Mutations in an antibody Fv modelled against a nematode fatty-acid binding domain

The binder covers a helical patch, with neighbouring loops and strands, on a lipocalin/cytosolic fatty-acid binding domain-containing protein from Panagrolaimidae. All structures and binding effects here are computed predictions, not measurements.

Target: MDAFIGKWEHVECENFDAYMKQIGVGMIQRKMAGALKPTITYEKNGNKWKITVASSVKNTVTEFELDVEFEETTPDGRKAKSTFHFENGKLIQIQKSDKDSRFERWIEGDHLITTGECEGVKYKRVNKRV

Starting Fv: VH: QVQLVQSGAEVKKPGSSVKVSCKASGGSSNNGYSVISWVRQAPGQGLEWMGGILLLNGFTNYAQKFQGRVTITADESTSTAYMELSSLRSEDTAVYYCARSRGRSGMSVWGQGTTVTVSS VL: DIQMTQSPSSVSTSVGDRVTITCRASQDIGDGLAWYQQKPGKAPKLLIYDYDILHSGVPSRFSGSGSGTDFTLTISTLQPEDFATYYCQQEFQLPLTFGGGTKVDIK

This is the structural model for those sequences.
Amino acid sequence: MDAFIGKWEHVECENFDAYMKQIGVGMIQRKMAGALKPTITYEKNGNKWKITVASSVKNTVTEFELDVEFEETTPDGRKAKSTFHFENGKLIQIQKSDKDSRFERWIEGDHLITTGECEGVKYKRVNKRV
Amino acid sequence: QVQLVQSGAEVKKPGSSVKVSCKASGGSSNNGYSVISWVRQAPGQGLEWMGGILLLNGFTNYAQKFQGRVTITADESTSTAYMELSSLRSEDTAVYYCARSRGRSGMSVWGQGTTVTVSS
Amino acid sequence: DIQMTQSPSSVSTSVGDRVTITCRASQDIGDGLAWYQQKPGKAPKLLIYDYDILHSGVPSRFSGSGSGTDFTLTISTLQPEDFATYYCQQEFQLPLTFGGGTKVDIK
Repeated sequence: MDAFIGKWEHVECENFDAYMKQIGVGMIQRKMAGALKPTITYEKNGNKWKITVASSVKNTVTEFELDVEFEETTPDGRKAKSTFHFENGKLIQIQKSDKDSRFERWIEGDHLITTGECEGVKYKRVNKRV
Repeated sequence: QVQLVQSGAEVKKPGSSVKVSCKASGGSSNNGYSVISWVRQAPGQGLEWMGGILLLNGFTNYAQKFQGRVTITADESTSTAYMELSSLRSEDTAVYYCARSRGRSGMSVWGQGTTVTVSS
Repeated sequence: DIQMTQSPSSVSTSVGDRVTITCRASQDIGDGLAWYQQKPGKAPKLLIYDYDILHSGVPSRFSGSGSGTDFTLTISTLQPEDFATYYCQQEFQLPLTFGGGTKVDIK
């Protein structure tokens, strides 16, 4: 998992609007969020990982230990419990709420691939190492 | 119960700028997919959307009419959004509202409005 | 930009009447339409979102209908507190746009 460490610029995203609609995000929010081009930074400190998603106004920070459940608030305001697992080169996040999501992240060359899925609706995002 | 409280009325000269604040209080704090919009209403006229900011990441979108003159920002630490309109003209005299939309509920929460009068 | 054309611009009516206000979008906006009520000197108040869903606390005498480009707000039995200006708004794409408003006045 140490290969994730570093900074990753946005390249492209597919089907994110459909995924956001599936999890209950409203139209105006989907249109604005669909323009997102996040820069992502991974850091490690001992057993703790830190993911920073950077924007011009706000950094969103997620801190976790592998295989340790934690609470978070989804972007649409739902309480969720998430656990990260690292298996076969993939970082897997299980997010449990009234609608469950599964995220998978892996590296292909200097590209970071992210997929997210809720009830059969899947999106894909690609970032590139800086 | 989120409430939006705006800064007070302002009288401005043509060519100057105005910055209106919009503070969220009560209820849970903002969350990632909330949008703060700015909507103005000139005397006797209808509603006009000026722009908005997605609180998740600070992404902004402005109506073309205001592009280049309006700047919308947000400060998460104070739960406050701002709208700055530059190069003011007499036709910018209006009540300026902030409004929040979240989820599938339109602009469900509105500030009380800020009257901006542009006169020499 | 999506233009929202609202009609009539005003209506004179009486308590107890049925009032129908229409809103036409310059292109298909799916279900992305909201209705607002505004009284003089006050901020707008959300009535209906997703073209036909009543916002919390809105009386059932208000209803929305329509599809695609043509939408309608109906007040089934007008009450004294319903004299106001009503605006439609599309939330289908940015920039967000409002209709020109319909003033509902006492006859």

Binder residues are marked HC (heavy chain) or LC (light chain), and unmarked residues belong to the target. Numbering runs sequentially along each chain rather than by an antibody scheme. Each candidate is made from, and compared with, the working design, which is the best so far.

1. Under HC F59M/G103L, the interface is predicted to weaken. Originally, HC Phe59 in CDR-H2 rests against Met32 and Ala35, and HC Gly103 in CDR-H3 forms a backbone hydrogen bond with Gly26. The candidate has no reliable pose, so whether the lost ring or the added bulk is responsible remains open.

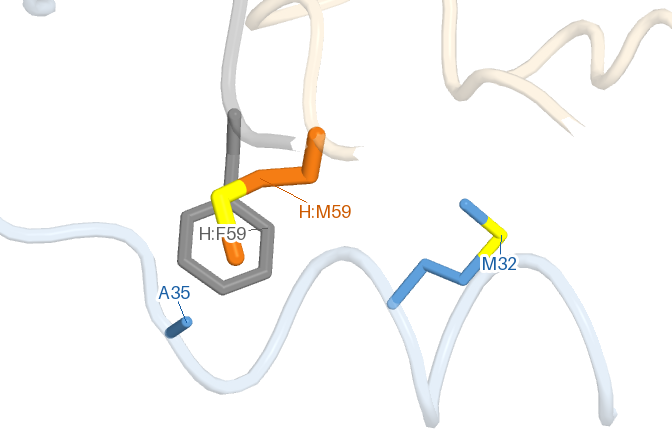
HC F59M is shown with Met32 and Ala35, with the old side chain in gray, the new one in orange and target residues in blue. Only one of the repeated predictions is pictured each time, with dashes for its possible hydrogen bonds; the description keeps to bonds found in a majority of the models.

2. The HC Y33S/L55W variant parallels the working design in predicted binding and is not adopted. HC Tyr33 in CDR-H1 contacts Met20, Val25, Gln29, Ala33 and Pro75. Serine gives these up but meets Asp76 and hydrogen-bonds to its backbone, which may compensate. HC Trp55, like the leucine before it, only grazes Lys58.

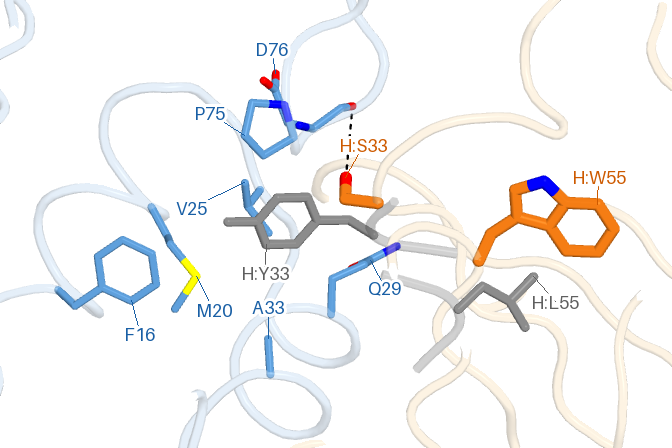
HC Y33S/L55W is shown with Met20, Val25, Gln29, Ala33, Pro75 and Asp76.

3. The LC F92V/L96N variant is judged worse in modelled binding. In CDR-L3, LC Phe92 lies at the fringe of Met27 and Lys31, while LC Leu96 sits against Ile28. Placing a polar amide on that hydrophobic residue is a plausible cost, but the candidate cannot be positioned with confidence and the mutations are not separated.

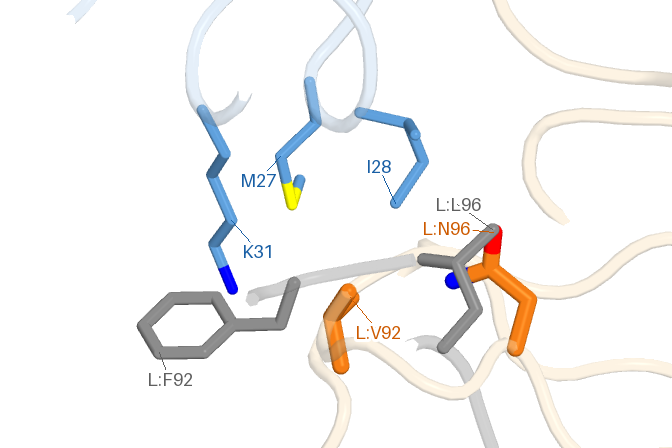
LC F92V/L96N is shown with Met27, Ile28 and Lys31.

4. With LC E91T, the interface is expected to strengthen, and this becomes the working design. LC Glu91 in CDR-L3 hardly reaches Met27 and Ile28, whereas threonine packs against both. A short, uncharged side chain with a methyl group probably suits them better than a carboxylate. Elsewhere, HC Asn31 gains contact with Asp76 and Gly77, including a hydrogen bond to the Asp76 backbone.

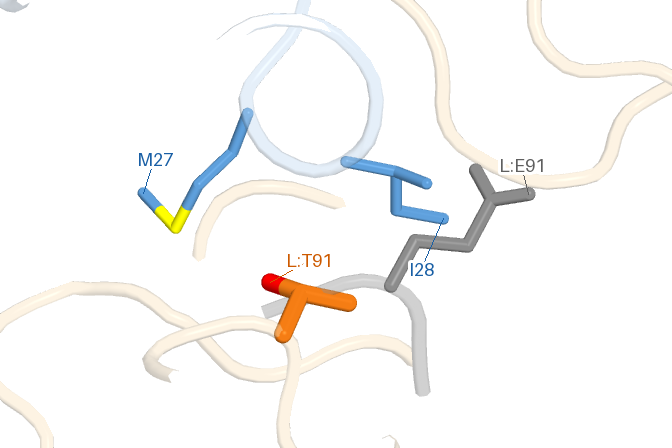
LC E91T is shown with Met27 and Ile28.

5. HC N57Y/R102Y is predicted to outperform the working design, and both mutations are carried forward. HC Asn57 in CDR-H2 contacts Leu36, Ser55 and Lys58. Tyrosine retains Leu36, hydrogen-bonds to Ser55 through its backbone and reaches Val53, plausibly covering more nonpolar surface. HC position 102 only brushes Gln29 before and after. HC Tyr33 picks up packing with Gln29, while the recent HC Asn31 contacts disappear. Neither mutation can be credited alone.

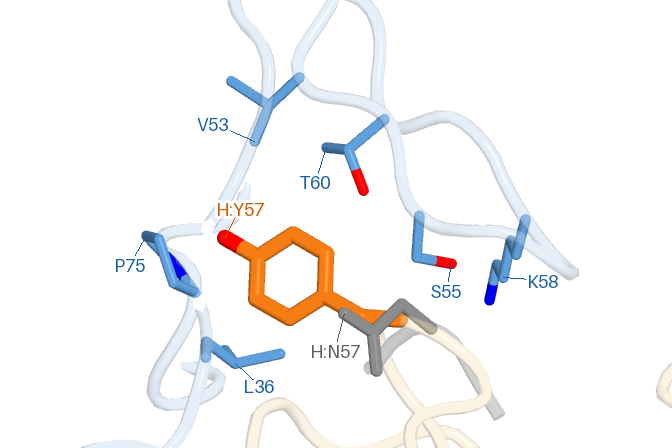
HC N57Y is shown with Leu36, Val53, Ser55 and Lys58.

6. For HC Y33H/L54K, computed binding is judged far worse, and no dependable pose emerges. The mutations replace the broadly packed HC Tyr33 and put a charge in place of HC Leu54, which lies against Met32, Ala33 and Leu36. Either could contribute, although lysine seems especially ill matched to those nonpolar neighbours.

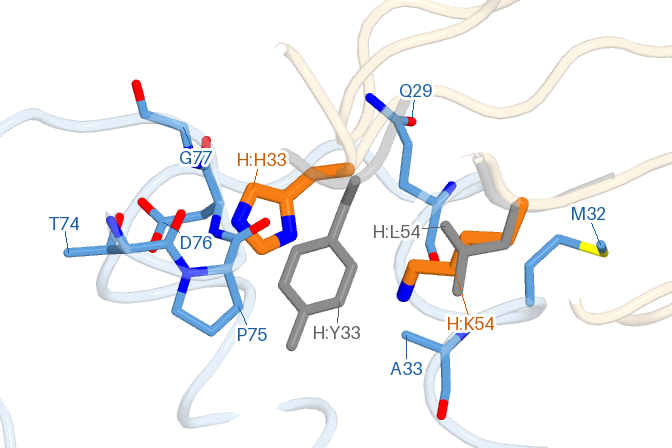
HC Y33H/L54K is laid onto the earlier design's pose, with Gln29, Met32, Ala33, Pro75 and Asp76.

7. Under HC G58R and LC T91K, the modelled interface becomes much weaker. HC Gly58 in CDR-H2 scarcely meets Val57 and Lys58, while arginine presses against both and brings its positive charge close to that of Lys58. LC Lys91 still contacts Met27 and Ile28, but returns a charge to this hydrophobic spot. HC Leu56 also loses its backbone hydrogen bond to Lys58. Both new charges are plausible liabilities.

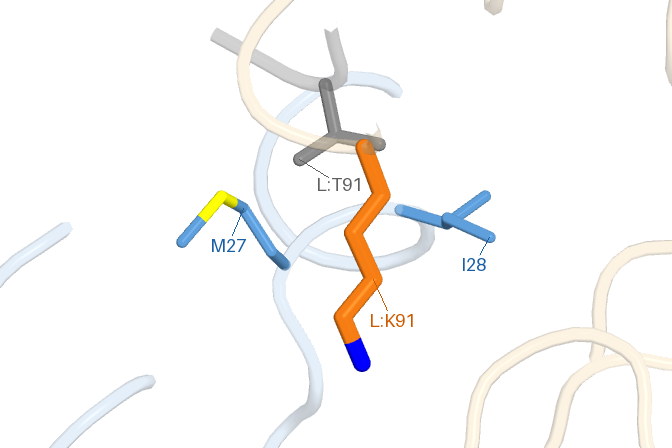
LC T91K is shown with Met27 and Ile28.

8. The LC G32N/L96E variant falls far below the working design in predicted binding. LC Asn32 in CDR-L1 makes fuller contact with Met27 than glycine does. LC Glu96 stays against Ile28, where a carboxylate probably pays a penalty for shedding water. HC Tyr102 gains a hydrogen bond to the Gly77 backbone, but the heavy chain loses packing on Ile28 and Met32 and a hydrogen bond to Lys58.

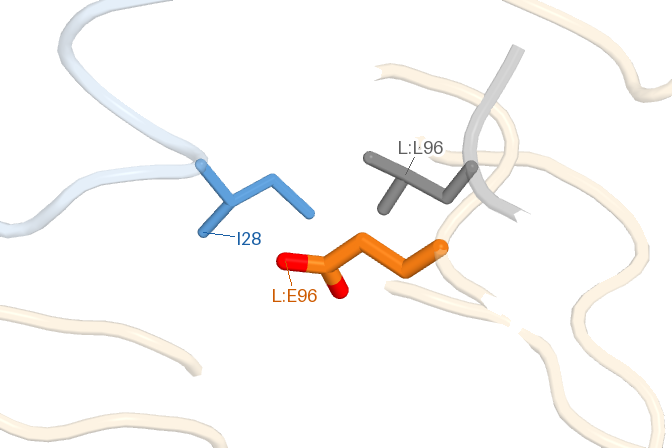
LC L96E is shown with Ile28.

9. HC S101A is judged equivalent in computed binding, so the working design keeps serine. Both residues rest against Ile28 at this CDR-H3 position, suggesting that the hydroxyl adds little and a methyl group suffices.

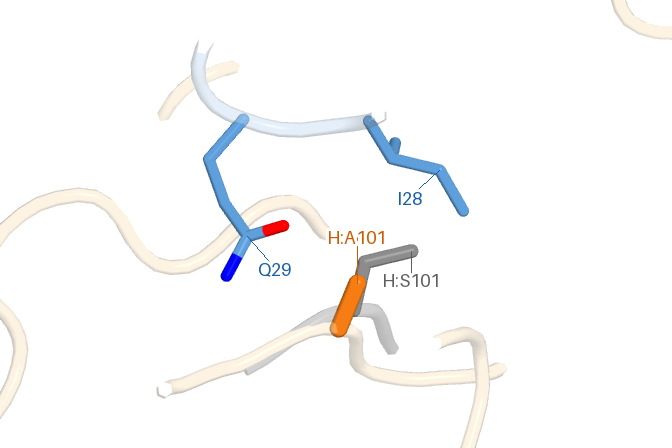
HC S101A is shown with Ile28 and Gln29.

10. With HC G32P/R104H, the interface is predicted to weaken greatly. HC position 32 remains marginal to Thr74 and Pro75, although proline restricts the CDR-H1 backbone. HC Arg104 in CDR-H3 packs against Gly24 despite the nearby positive charge of Lys99, whereas histidine merely skims Gly26 and Gln29. Contacts with Leu36, Lys58 and Ile28 are lost elsewhere. Altered loop shape or lost packing may outweigh any relief of repulsion.

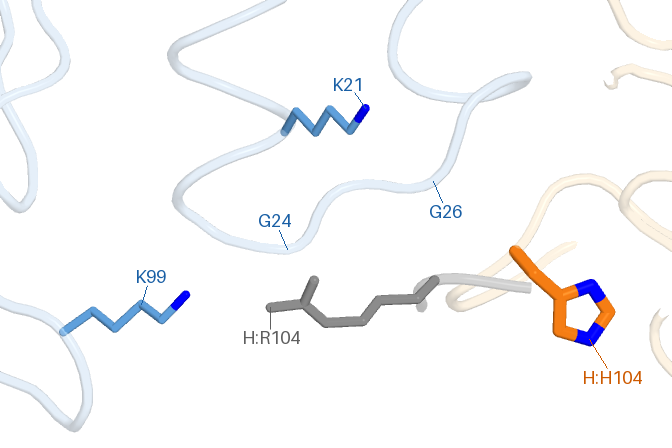
HC R104H is shown with Lys21, Gly24, Gly26 and Lys99.

11. HC F59I/Y102F matches the working design in modelled binding and is set aside. HC Ile59 covers Ala35 and Leu36 as phenylalanine does, so an aromatic ring appears dispensable there. HC Phe102 stays peripheral, near Gln29 and Asp76. HC Leu54 loses contact with Leu36 without an evident net cost.

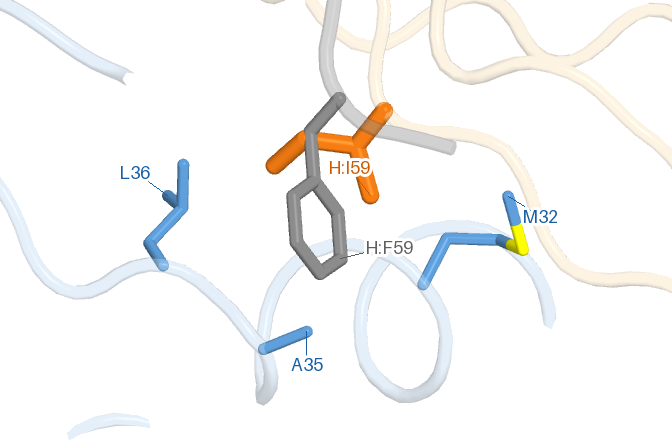
HC F59I is shown with Met32, Ala35 and Leu36.

12. The predicted binding of HC Y33N/Y102W is judged worse. HC Asn33 trades the tyrosine's broad packing for contact with Asp76 and a hydrogen bond to its backbone. HC Trp102 remains at the edge of Gln29, and HC Leu54 leaves Leu36. Serine makes a similar trade in candidate 2, on an earlier design, without a net loss, so the contacts do not fully explain this result.

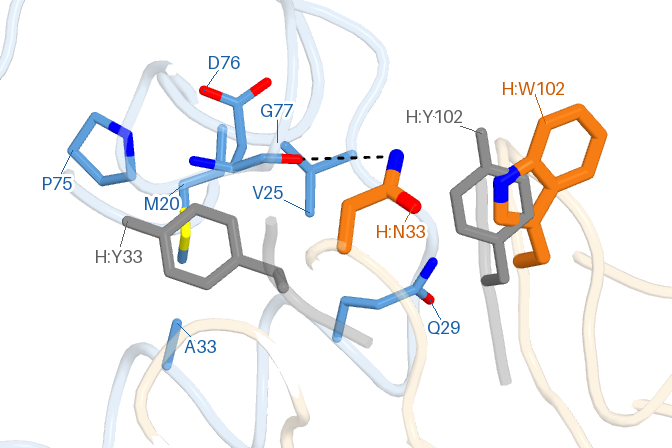
HC Y33N/Y102W is shown with Met20, Val25, Gln29, Ala33, Pro75 and Asp76.

13. Under HC L54K, the interface is expected to become far weaker, and the model finds no convincing placement. The likely cause is a charged side chain replacing leucine against Met32, Ala33 and Leu36. This mutation could by itself account for candidate 6, leaving the effect of HC His33 unknown.

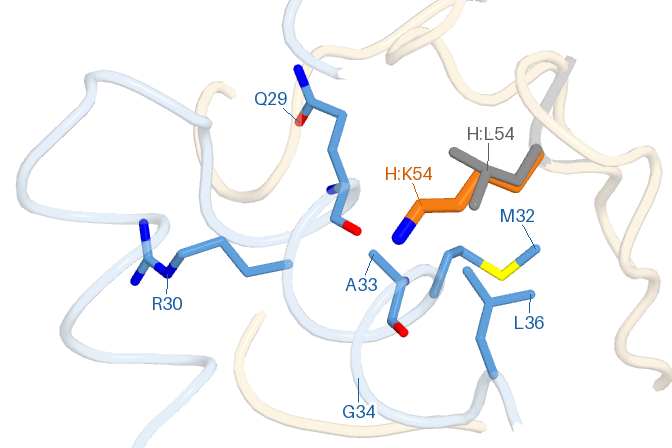
HC L54K is laid onto the earlier design's pose, with Met32, Ala33 and Leu36.

14. The HC G58W/S101Q variant underperforms the working design by a wide margin in predicted binding. HC Trp58 lies against Val57 and Lys58, and HC Gln101 extends from Ile28 to Gln29. CDR-H1 gains hydrogen bonds to Pro75 and Asp76, but HC Tyr33 leaves Gln29, HC Asn61 leaves Met32, and HC Leu56 loses its bond to Lys58. Enlarging these small residues may displace the surrounding loops.

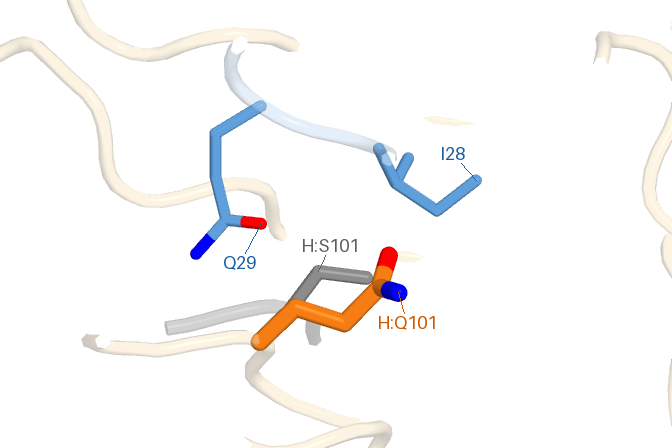
HC S101Q is shown with Ile28 and Gln29.

15. HC S101R is judged far worse in modelled binding and yields no trustworthy pose. Serine and alanine both fit against Ile28, so arginine is probably too large for the space, too highly charged, or both.

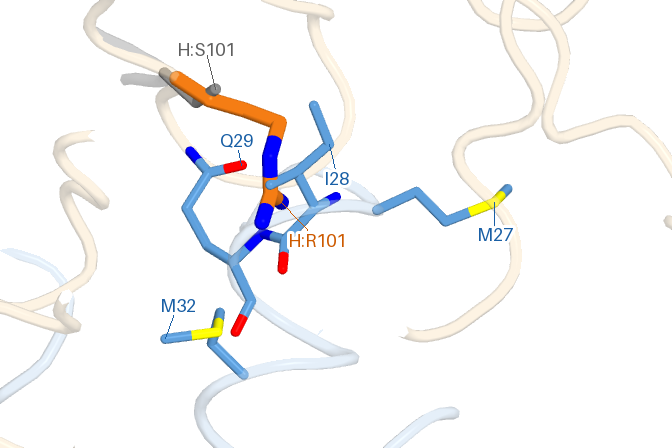
HC S101R is laid onto the earlier design's pose, with Met27, Ile28, Gln29 and Met32.

16. With HC Y33K/L56I, the computed interface becomes much weaker. Lysine replaces a ring that lies on Met20, Val25, Ala33 and Pro75, a poor setting for a charge. Isoleucine is a milder substitute for HC Leu56, which touches Pro75 and hydrogen-bonds to Lys58 through its backbone. The pose is too uncertain to show new contacts.

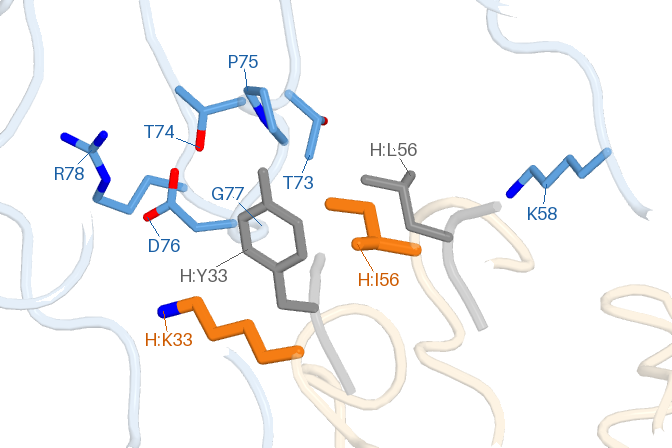
HC Y33K/L56I is shown with Lys58, Thr74, Pro75, Asp76 and Gly77.

17. HC L56I/N61I is predicted to outperform the working design and replaces it. In CDR-H2, HC Ile56 keeps Pro75 and adds Thr60, although it drops the hydrogen bond to Lys58. HC Ile61 contacts Met32 as asparagine does, but offers the methionine a nonpolar partner. HC Leu54 loses Leu36. Better hydrophobic matching may explain the joint gain, and the presence of HC Ile56 here points to HC Lys33 as the likelier problem in candidate 16.

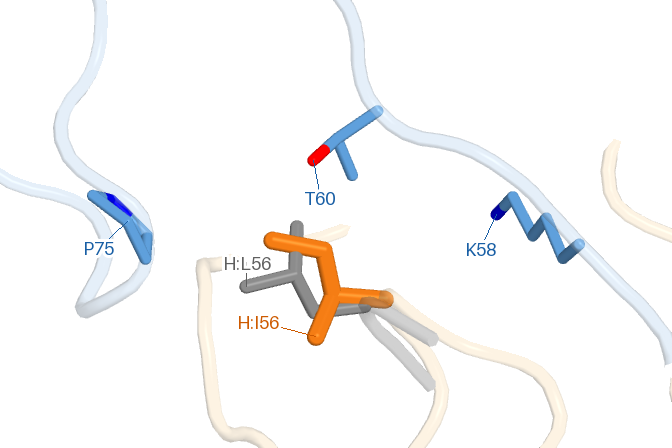
HC L56I is shown with Lys58, Thr60 and Pro75.

Candidate 17 is the best design overall, combining LC E91T with HC L56I/N57Y/N61I/R102Y. Its interface is modelled with confidence, and its predicted binding is far better than that of the starting Fv.

Final Fv: VH: QVQLVQSGAEVKKPGSSVKVSCKASGGSSNNGYSVISWVRQAPGQGLEWMGGILLIYGFTIYAQKFQGRVTITADESTSTAYMELSSLRSEDTAVYYCARSYGRSGMSVWGQGTTVTVSS VL: DIQMTQSPSSVSTSVGDRVTITCRASQDIGDGLAWYQQKPGKAPKLLIYDYDILHSGVPSRFSGSGSGTDFTLTISTLQPEDFATYYCQQTFQLPLTFGGGTKVDIK

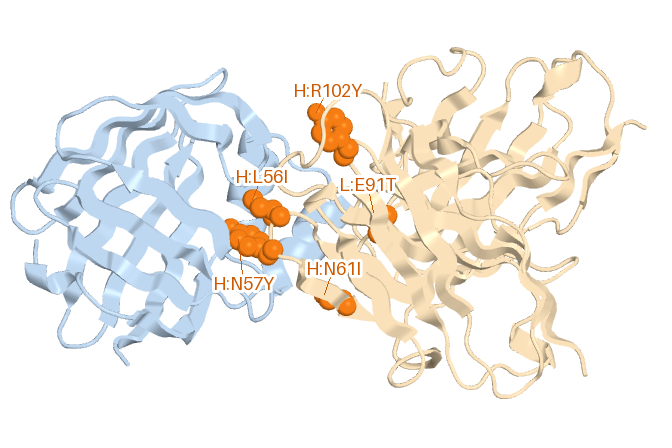
The whole final complex is shown with the target in pale blue, the binder in pale orange and side chains that differ from the start as orange spheres.

The predictions favor uncharged, largely hydrophobic cover over the helical residues Met27, Ile28, Met32, Ala33 and Ala35 and the adjoining Leu36. LC Thr91 meets Met27 and Ile28, with LC Leu96, HC Val35 and HC Met107 also against Ile28. HC Leu54, HC Ile61 and LC Leu94 surround Met32. Phenylalanine or isoleucine appears to serve at HC 59, while HC 101 suits a small residue such as serine or alanine.

Beyond the helices, the favored design has HC Tyr57 against Leu36 and Val53, and HC Ile56 against Thr60 and Pro75. HC Tyr33 spans Met20 to Pro75 in space, although serine is tolerated in one pairing. Backbone groups of the binder hydrogen-bond to Gly26, Ser55 and Pro75, and salt bridges link HC Glu76 to Lys58 and LC Asp31 to Lys21.

The clearest changes to avoid, each predicted to be costly on its own, are lysine at HC 54 and arginine at HC 101. Paired mutations also argue, less directly, against lysine at HC 33, charge at LC 91, polar residues at LC 96, and replacing the glycines at HC 32, 58 and 103 with rigid or bulky residues.